Client: What surface does this antibody Fv cover on its target, a DUF2623 domain-containing protein from Burkholderia?

Target: MATKSQKPQSALDAGYEAGMQADVEPSDYDMSFFEPDYRLGFVVGHSTAESIRRASPMAAAVMAADLGPRYNVPLDVLLEQLELPDDLCGIVEEAYEPGDPDDDESEEDDLA

Starting Fv: VH: DVQLQESGPGLVKPSQSLSLTCTVTGYSITRISNWNWIRQFPGNELEWMGYINFSGSTYYNPSLKSRISITRDTSKNQFFLQLNPVTTEDTATYYCARLSLVLILLQYWGQGTLVTVSA VL: DIKMTQSPSLMSASPGEKVTMTCSASSSVRFFYWYQQKPRSSPKPWIYLASNLASGVPARFSGSGSGTSYSLTISSMEAEDAATYYCQQSSSTTETFGAGTKLEIK

Structure prediction before any mutation:
């Protein structure tokens, strides 16, 4: 499902369109320079695109669980926009739980 | 809970304009979603008419493109259908509906409102 | 323009029977759906993205298919399943519904 192009757009709309079209997720660092509404739009758009690609709402939940925390998107706003089935909301919620206080592995990417 | 409610005149004369309102409660129409109009003819056939998205962009069924306009008033949390001009073939039950994005599904529908186009 | 053809237009089944109805598209569709509608009610989403059951849909329902050919199956008919079922495709530019299959209880 595609959105129609518009004149210069809100950050939310611009983020959503970018997320829908992206083949590769921006780095956490690059995304940190964007407005909160852009980051929200991107995560929702990319998660929606993943649901489309795989015909699976589970795929959207997994994508949102990965990108939501990394791009510092508030959990409550993200879940409201995604409207995932209840059993899939848990996947996203678990990703927002505080990390282990001992943060022990160097292979972990930067946290958002 | 998202709720949608259609309203407008139930009777319209041919060659005039049909105007309907969808009032949305429990969800802001400026949040990411697509806000749709669908109609159902007396023979029970369903036709998707078009949508307006959260940013105000519109997309229409090509068969209606010369006659349809979908607009919104974000301050009242409403979106609107205008179909002009109408003929008796436009007699139908009109529904508004909201797309759930990641499910890619018209999950929430209004109850529908019958519009009769008659001289 | 993708045309959706549902078959049969009308069918009956006794309680406990397996029910299968079909929907054919004139060309390959990307997103495919089924809706259930009972009299004086709006259509209800039933099966989305060809095979996923919408919330509250009994497990006796299943959907299958790809490309141009799709089906909805009820493993064991119940009286409450009597309704009209519509298929729908969604593309980047259009959304098209089938004409419906009316399912009656015998």
């Amino acid at each position: 499902m595609a959105t129609k192009s518009q004149k210069p757009q809100s950050a939310l709309d611009a983020g959503y369109e970018a997320g829908m079209q992206a083949d590769v997720e921006p780095s956490d660092y690059d995304m940190s320079f964007f407005e909160p509404d852009y980051r929200l739009g991107f995560v929702v758009g990319h998660s929606t695109a993943e649901s489309i690609r795989r015909a699976s709402p589970m795929a959207a939940a997994v994508m949102a669980a990965d990108l939501g925390p990394r791009y510092n998107v508030p959990l409550d706003v993200l879940l409201e926009q995604l409207e995932l089935p209840d059993d899939l909301c848990g996947i996203v919620e678990e990703a927002y739980e505080p990390g282990d206080p001992d943060d022990d592995e160097s292979e972990e990417d930067d946290l958002a | 809970d998202v709720q949608l409610q259609e309203s407008g005149p139930g009777l319209v004369k041919p060659s005039q304009s049909l105007s309907l309102t969808c009032t949305v409660t429990g969800y802001s129409i400026t949040r990411i979603s697509n806000w749709n109009w669908i109609r159902q003819f007396p023979g029970n056939e369903l036709e998707w008419m078009g949508y307006i998205n959260f940013s105000g962009s519109t997309y229409y069924n090509p068969s209606l493109k010369s006659r349809i306009s979908i607009t919104r008033d974000t301050s009242k949390n409403q979106f609107f259908l205008q179909l002009n001009p109408v003929t008796t073939e436009d007699t139908a039950t009109y529904y508004c509906a909201r797309l759930s994005l990641v499910l890619i599904l018209l999950q929430y529908w209004g109850q529908g409102t019958l519009v009769t186009v008659s001289a | 323009d993708i045309k959706m053809t549902q078959s049969p237009s009308l069918m009956s089944a006794s309680p406990g029977e397996k029910v299968t109805m079909t929907c054919s598209a004139s060309s390959s569709v990307r997103f495919f759906y089924w809706y259930q509608q009972k009299p004086r009610s709006s259509p209800k989403p039933w099966i989305y993205l060809a095979s996923n059951l919408a919330s509250g849909v009994p497990a006796r329902f299943s959907g299958s298919g790809s490309g141009t050919s799709y089906s909805l199956t009820i493993s064991s008919m119940e009286a409450e399943d009597a309704a009209t079922y519509y298929c729908q495709q969604s593309s980047s530019t259009t959304e098209t519904f089938g004409a419906g299959t009316k399912l009656e209880i015998k």

Consultant: It covers several helical stretches and adjoining loops. The target offers a hydrophobic patch at Leu12, Tyr16 and Val44, a stretch from Thr48 to Pro57, and an acidic region around Glu80 and Glu83. VH reaches all three, while VL lies against Ile52, Ala55 and Pro57. Numbering is sequential along each chain, not an antibody scheme. All structures and outcomes here are computed predictions, with no binding measured.

Client: What does the first round, VH F54H + VH Y59D + VL L49V, do?

Consultant: Predicted binding is weaker, so the starting design stays the parent, the best so far. There, VH Phe54 rests on target Leu12, Asp13 and Tyr16, VH Tyr59 on target Lys4, and VL Leu49 on target Ala55. The variant cannot be placed reliably. Lost hydrophobic surface is a plausible cause, but no single mutation can be blamed.

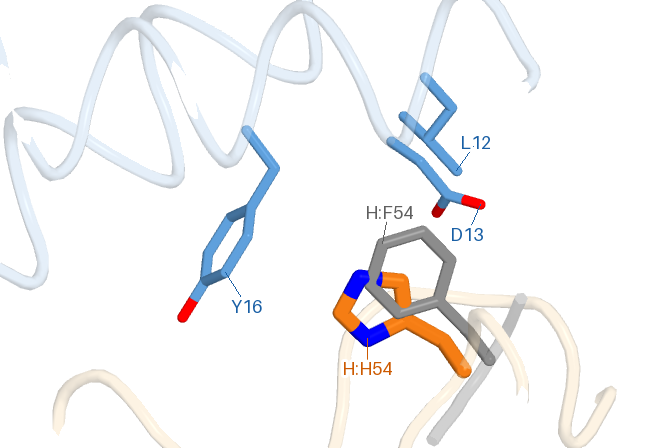
VH F54H, with the old side chain gray, the new one orange, and target Leu12, Asp13 and Tyr16 blue. Each close-up shows one of several predicted models, with close polar atoms joined by dashes; the text goes by what most predictions agree on, which may be fewer bonds.

Client: And VH R31L + V102W + L103H?

Consultant: This is less likely to bind, by the model, and is dropped. In the parent, VH Arg31 forms a salt bridge with target Glu80, VH Val102 fits against target Thr48 and Leu82, and VH Leu103 against target Pro57 and Pro85. The variant's placement is again uncertain. Leucine cannot make that salt bridge, and tryptophan may be too bulky.

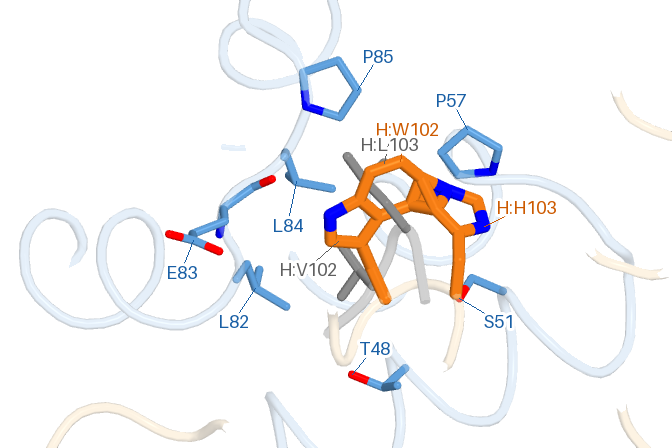
VH V102W and L103H near target Thr48, Pro57, Leu82 and Pro85.

Client: What about VH S57D + VL V29I + VL R30Q?

Consultant: Predicted binding is about the same, and the parent stays. VH Ser57 grazes target Lys4, whereas aspartate sits near the like charges of target Asp13 and Glu17, and VH Tyr59 leaves Lys4. VL position 30 loses a faint touch on target Ile52, and VL position 29 has no lasting contact either way. These changes show no clear net cost.

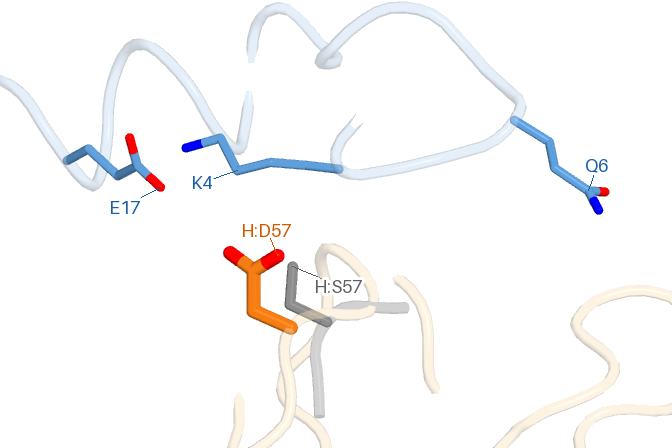
VH S57D with target Lys4, Gln6 and Glu17.

Client: How does VH S33A + S100L + I104Q fare?

Consultant: It is expected to be a stronger binder and becomes the parent. In CDR-H3, Leu100 lies against target Glu83, which serine only brushed, and Gln104 keeps the contact with target Ile52. VH position 33 remains out of steady contact. VL Arg30 gains a hydrogen bond to the target's Arg53 backbone, amid other shifts. Leucine's longer reach may help, though it is not tested alone.

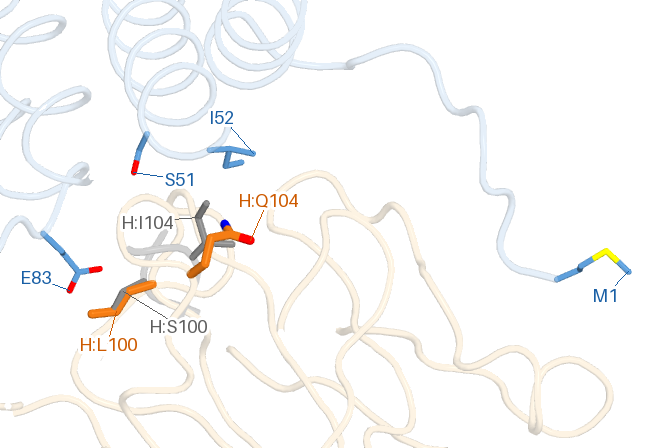
VH I104Q and S100L with target Ser51, Ile52 and Glu83.

Client: And VH F54Y + V102I?

Consultant: Predicted binding is weaker, so neither is kept. At VH position 54, tyrosine trades target Tyr16 for Leu12. VH Ile102 retains the backbone hydrogen bond to target Ser51 and contact with Leu82, but loses valine's contacts with Pro57, Ala60 and Leu84. Either site may tolerate added bulk poorly.

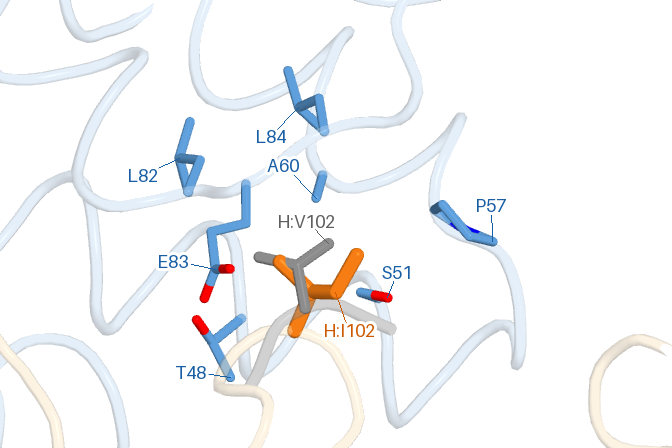
VH V102I among target Ser51, Pro57, Ala60, Leu82 and Leu84.

Client: What comes of VH R31K + L101A?

Consultant: By the model it is more likely to bind, and both carry forward. VH Lys31 keeps arginine's packing and salt bridge with target Glu80. VH Ala101 only skims target Tyr16 and Thr48, whereas leucine leaned on Tyr16. Contacts are also lost elsewhere, so they do not explain the gain.

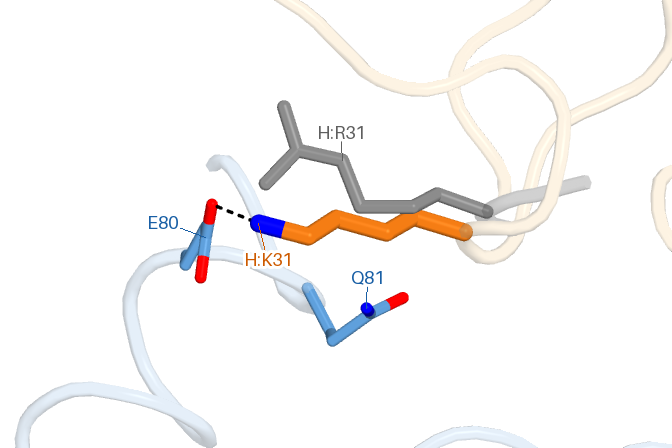
VH R31K beside target Glu80 and Gln81.

Client: What about VL R30K + F31L + S90A?

Consultant: Predicted binding is stronger, making this the parent. In CDR-L1, Leu31 covers target Ile52 as phenylalanine did, so that contact needs no ring. VL Lys30 and Ala90 make no lasting contact. VH Gln104 now reaches target Thr48, and VL Asn52 hydrogen-bonds to the target's Ala55 backbone, so the benefit may be indirect.

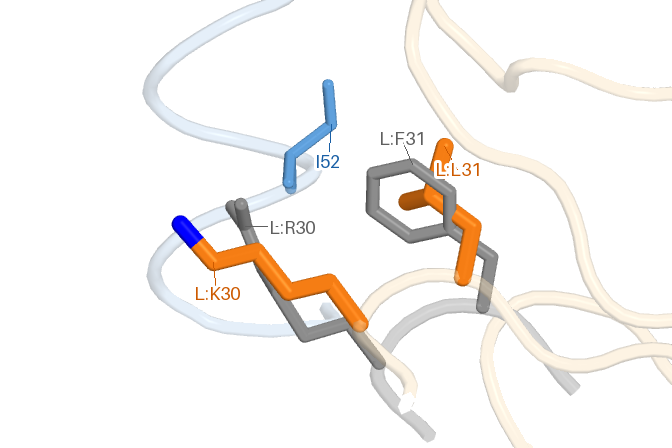
VL F31L and R30K near target Ile52.

Client: And VH K31R + VH A101L + VL A54T?

Consultant: It is expected to be a weaker binder and is discarded. VH Arg31 still pairs with target Glu80 but lacks lysine's contact with Gln81, while VH Leu101 regains target Tyr16. VL position 54 stays off the interface. This supports VH Lys31 and Ala101 as a pair, although the threonine clouds the comparison.

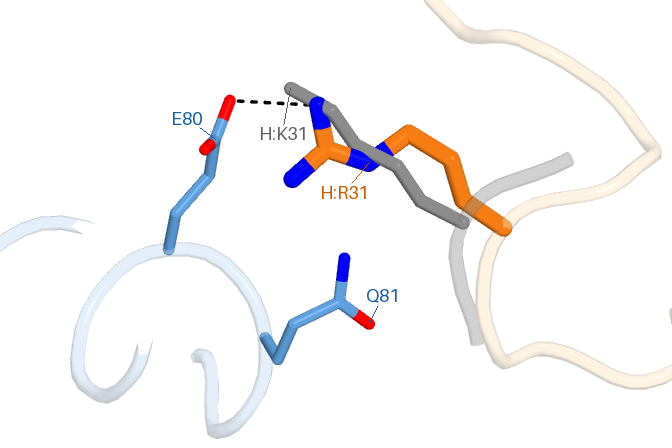
VH K31R beside target Glu80 and Gln81.

Client: How about VH S57Q + VL L31F + VL T94K?

Consultant: Predicted binding is much weaker, and the parent stands. VH position 57 swaps faint contacts with target Lys4 and Ser5 for one with Glu17. VL Phe31 still meets target Ile52, and VL position 94 has no steady partner before or after. The contacts leave so large a drop unexplained.

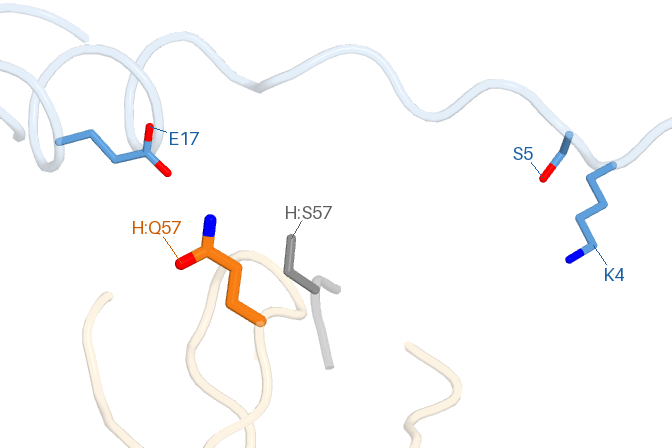
VH S57Q with target Lys4, Ser5 and Glu17.

Client: What does VH K31R + L100A do?

Consultant: The model makes it less likely to bind, so it is not kept. VH Arg31 preserves the salt bridge to target Glu80, but VH Ala100 hardly reaches target Glu83, where leucine packed. That suggests a useful role for Leu100, although arginine also appears in the eighth round and may share the blame.

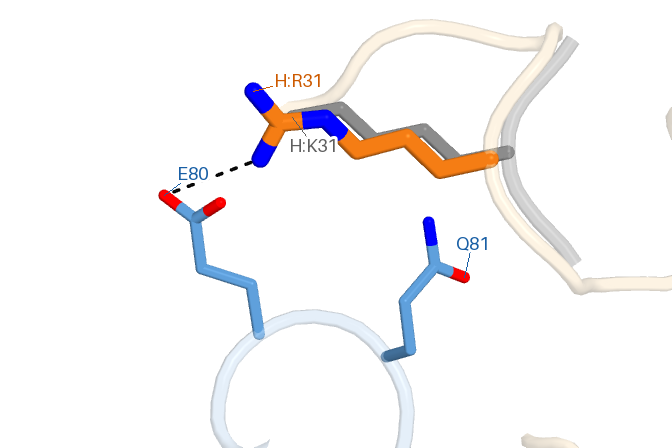
VH K31R with target Glu80 and Gln81.

Client: And VH N53S + VL A50T + VL S91D?

Consultant: This is expected to be a stronger binder and takes over as parent. None of these positions touches the target steadily, before or after. Elsewhere, VL Lys30 hydrogen-bonds to the target's Arg53 backbone, and VL Leu31 and Leu49 gain target Ala55 and Pro57 respectively, while hydrogen bonds from VH Ser55 and VL Asn52 disappear. The loops may be settling differently.

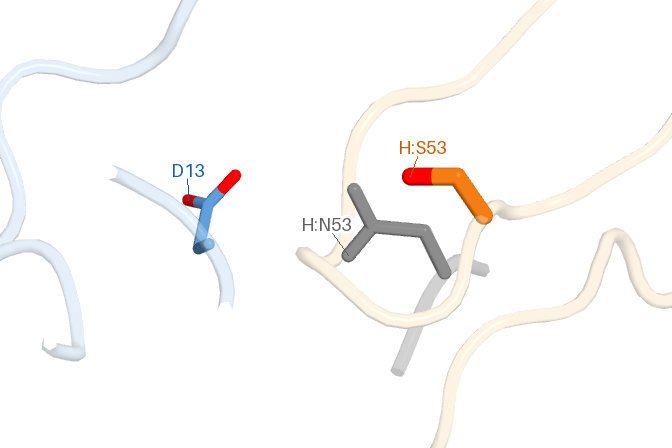
VH N53S near target Asp13.

Client: What about VH I32L + Y59K?

Consultant: It is far less likely to bind, by the model, and is dropped. VH Leu32 keeps isoleucine's contacts with target Leu12, Tyr16 and Val44 and its backbone hydrogen bond to Gln81. VH Lys59 loses tyrosine's contact with target Ala2, and VH Val102 leaves target Thr48. The altered branching, the lost ring or the added charge could each matter.

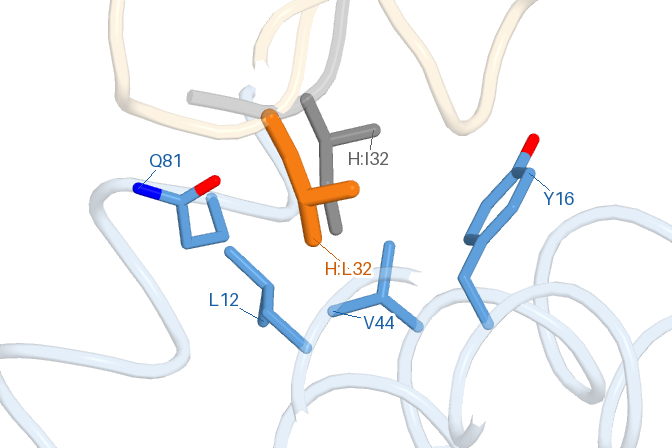
VH I32L among target Leu12, Tyr16, Val44 and Gln81.

Client: How does VH Y27Q + VH S55L + VL L49S fare?

Consultant: Predicted binding is far weaker, leaving the parent in place. VL Leu49 spans target Ala55, Ser56 and Pro57, whereas serine reaches only Pro57. VH position 27 loses light contacts with target Glu80 and Gln81, and VH Leu55 puts a nonpolar group where serine met target Asp13. VH Lys31 switches its salt bridge to target Glu83, and VH Ile32 loses its backbone hydrogen bond, suggesting a disturbed CDR-H1.

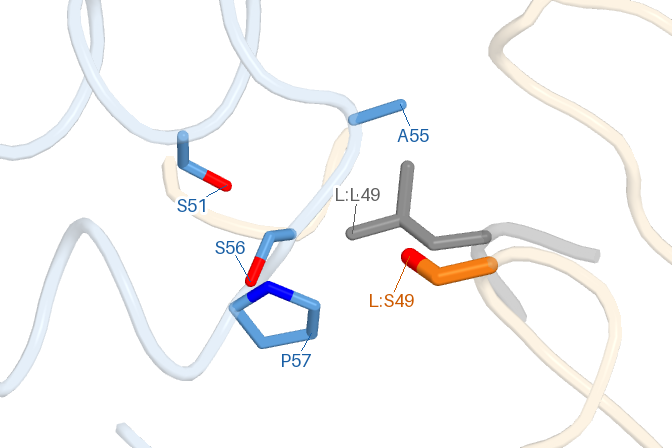
VL L49S beside target Ala55, Ser56 and Pro57.

Client: And VH Y27L + F54G + V102L?

Consultant: A much weaker binder is expected, so none is retained. VH Gly54 has no side chain to cover target Leu12, Asp13 and Tyr16. VH Leu102 keeps its backbone hydrogen bond but exchanges target Leu82 for Leu84, and VH Leu27 grazes only target Glu83. The Fv shifts and the salt bridge to target Glu80 breaks. Losing the ring probably contributes.

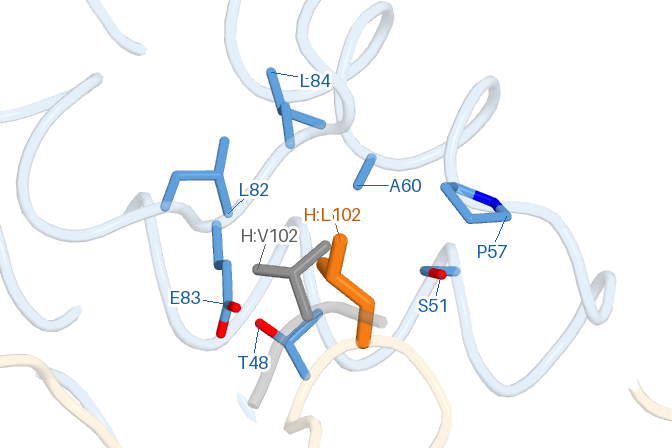
VH V102L among target Thr48, Ser51, Leu82 and Leu84.

Client: What comes of VH Y27M + VH Y108R + VL Y48G?

Consultant: Predicted binding is much weaker, and the parent remains. The VL framework loses Tyr48's contact with target Pro57. VH Met27 retains only a faint touch on target Glu83, which VH position 108 no longer reaches, and the Fv moves on the target. These tyrosines may support the loops more than their modest contacts suggest.

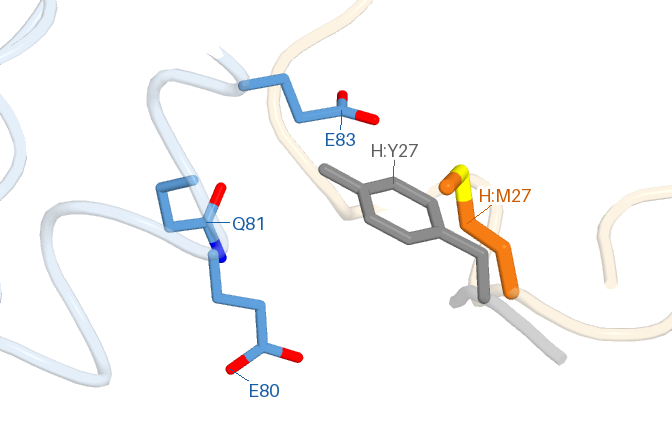
VH Y27M near target Glu80, Gln81 and Glu83.

Client: Which design is best overall?

Consultant: The parent from the eleventh round, whose predicted binding is far stronger than the starting design's. It carries VH R31K + S33A + N53S + S100L + L101A + I104Q and VL R30K + F31L + A50T + S90A + S91D.

Final Fv: VH: DVQLQESGPGLVKPSQSLSLTCTVTGYSITKIANWNWIRQFPGNELEWMGYISFSGSTYYNPSLKSRISITRDTSKNQFFLQLNPVTTEDTATYYCARLLAVLQLLQYWGQGTLVTVSA VL: DIKMTQSPSLMSASPGEKVTMTCSASSSVKLFYWYQQKPRSSPKPWIYLTSNLASGVPARFSGSGSGTSYSLTISSMEAEDAATYYCQQADSTTETFGAGTKLEIK

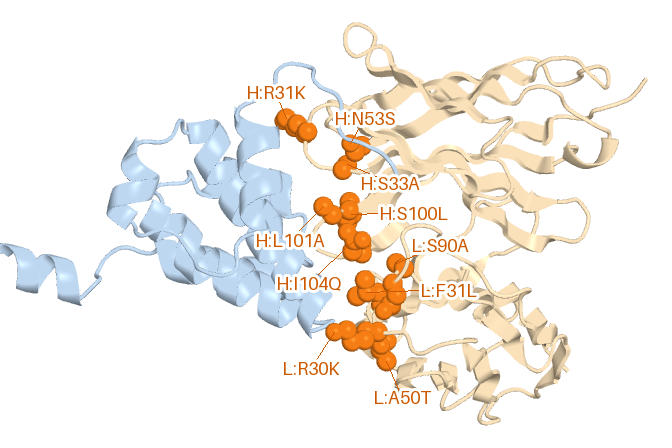
The final complex, with the target pale blue, the binder pale orange and side chains that differ from the start as orange spheres.

Client: So what does this target want from a binder?

Consultant: The predictions favor hydrophobic cover of the target's Leu12 and Tyr16 patch by VH Ile32 and an aromatic VH Phe54. At the acidic region they favor positive partners, VH Lys31 for target Glu80 and VH Arg98 for target Glu83, with VH Leu100 packed alongside. Compact VH Val102 suits target Thr48 and Leu82 while bonding through its backbone to Ser51, next to a small VH Ala101. Leucines at VH 103, VL 31 and VL 49, with VL Tyr48, cover the target from Ile52 to Pro57.

They disfavor enlarging VH Val102, replacing VH Tyr27 or Phe54, putting a charge at VH 59, and shrinking VL Tyr48 or Leu49. Because the mutations come in groups, each of these preferences is an inference.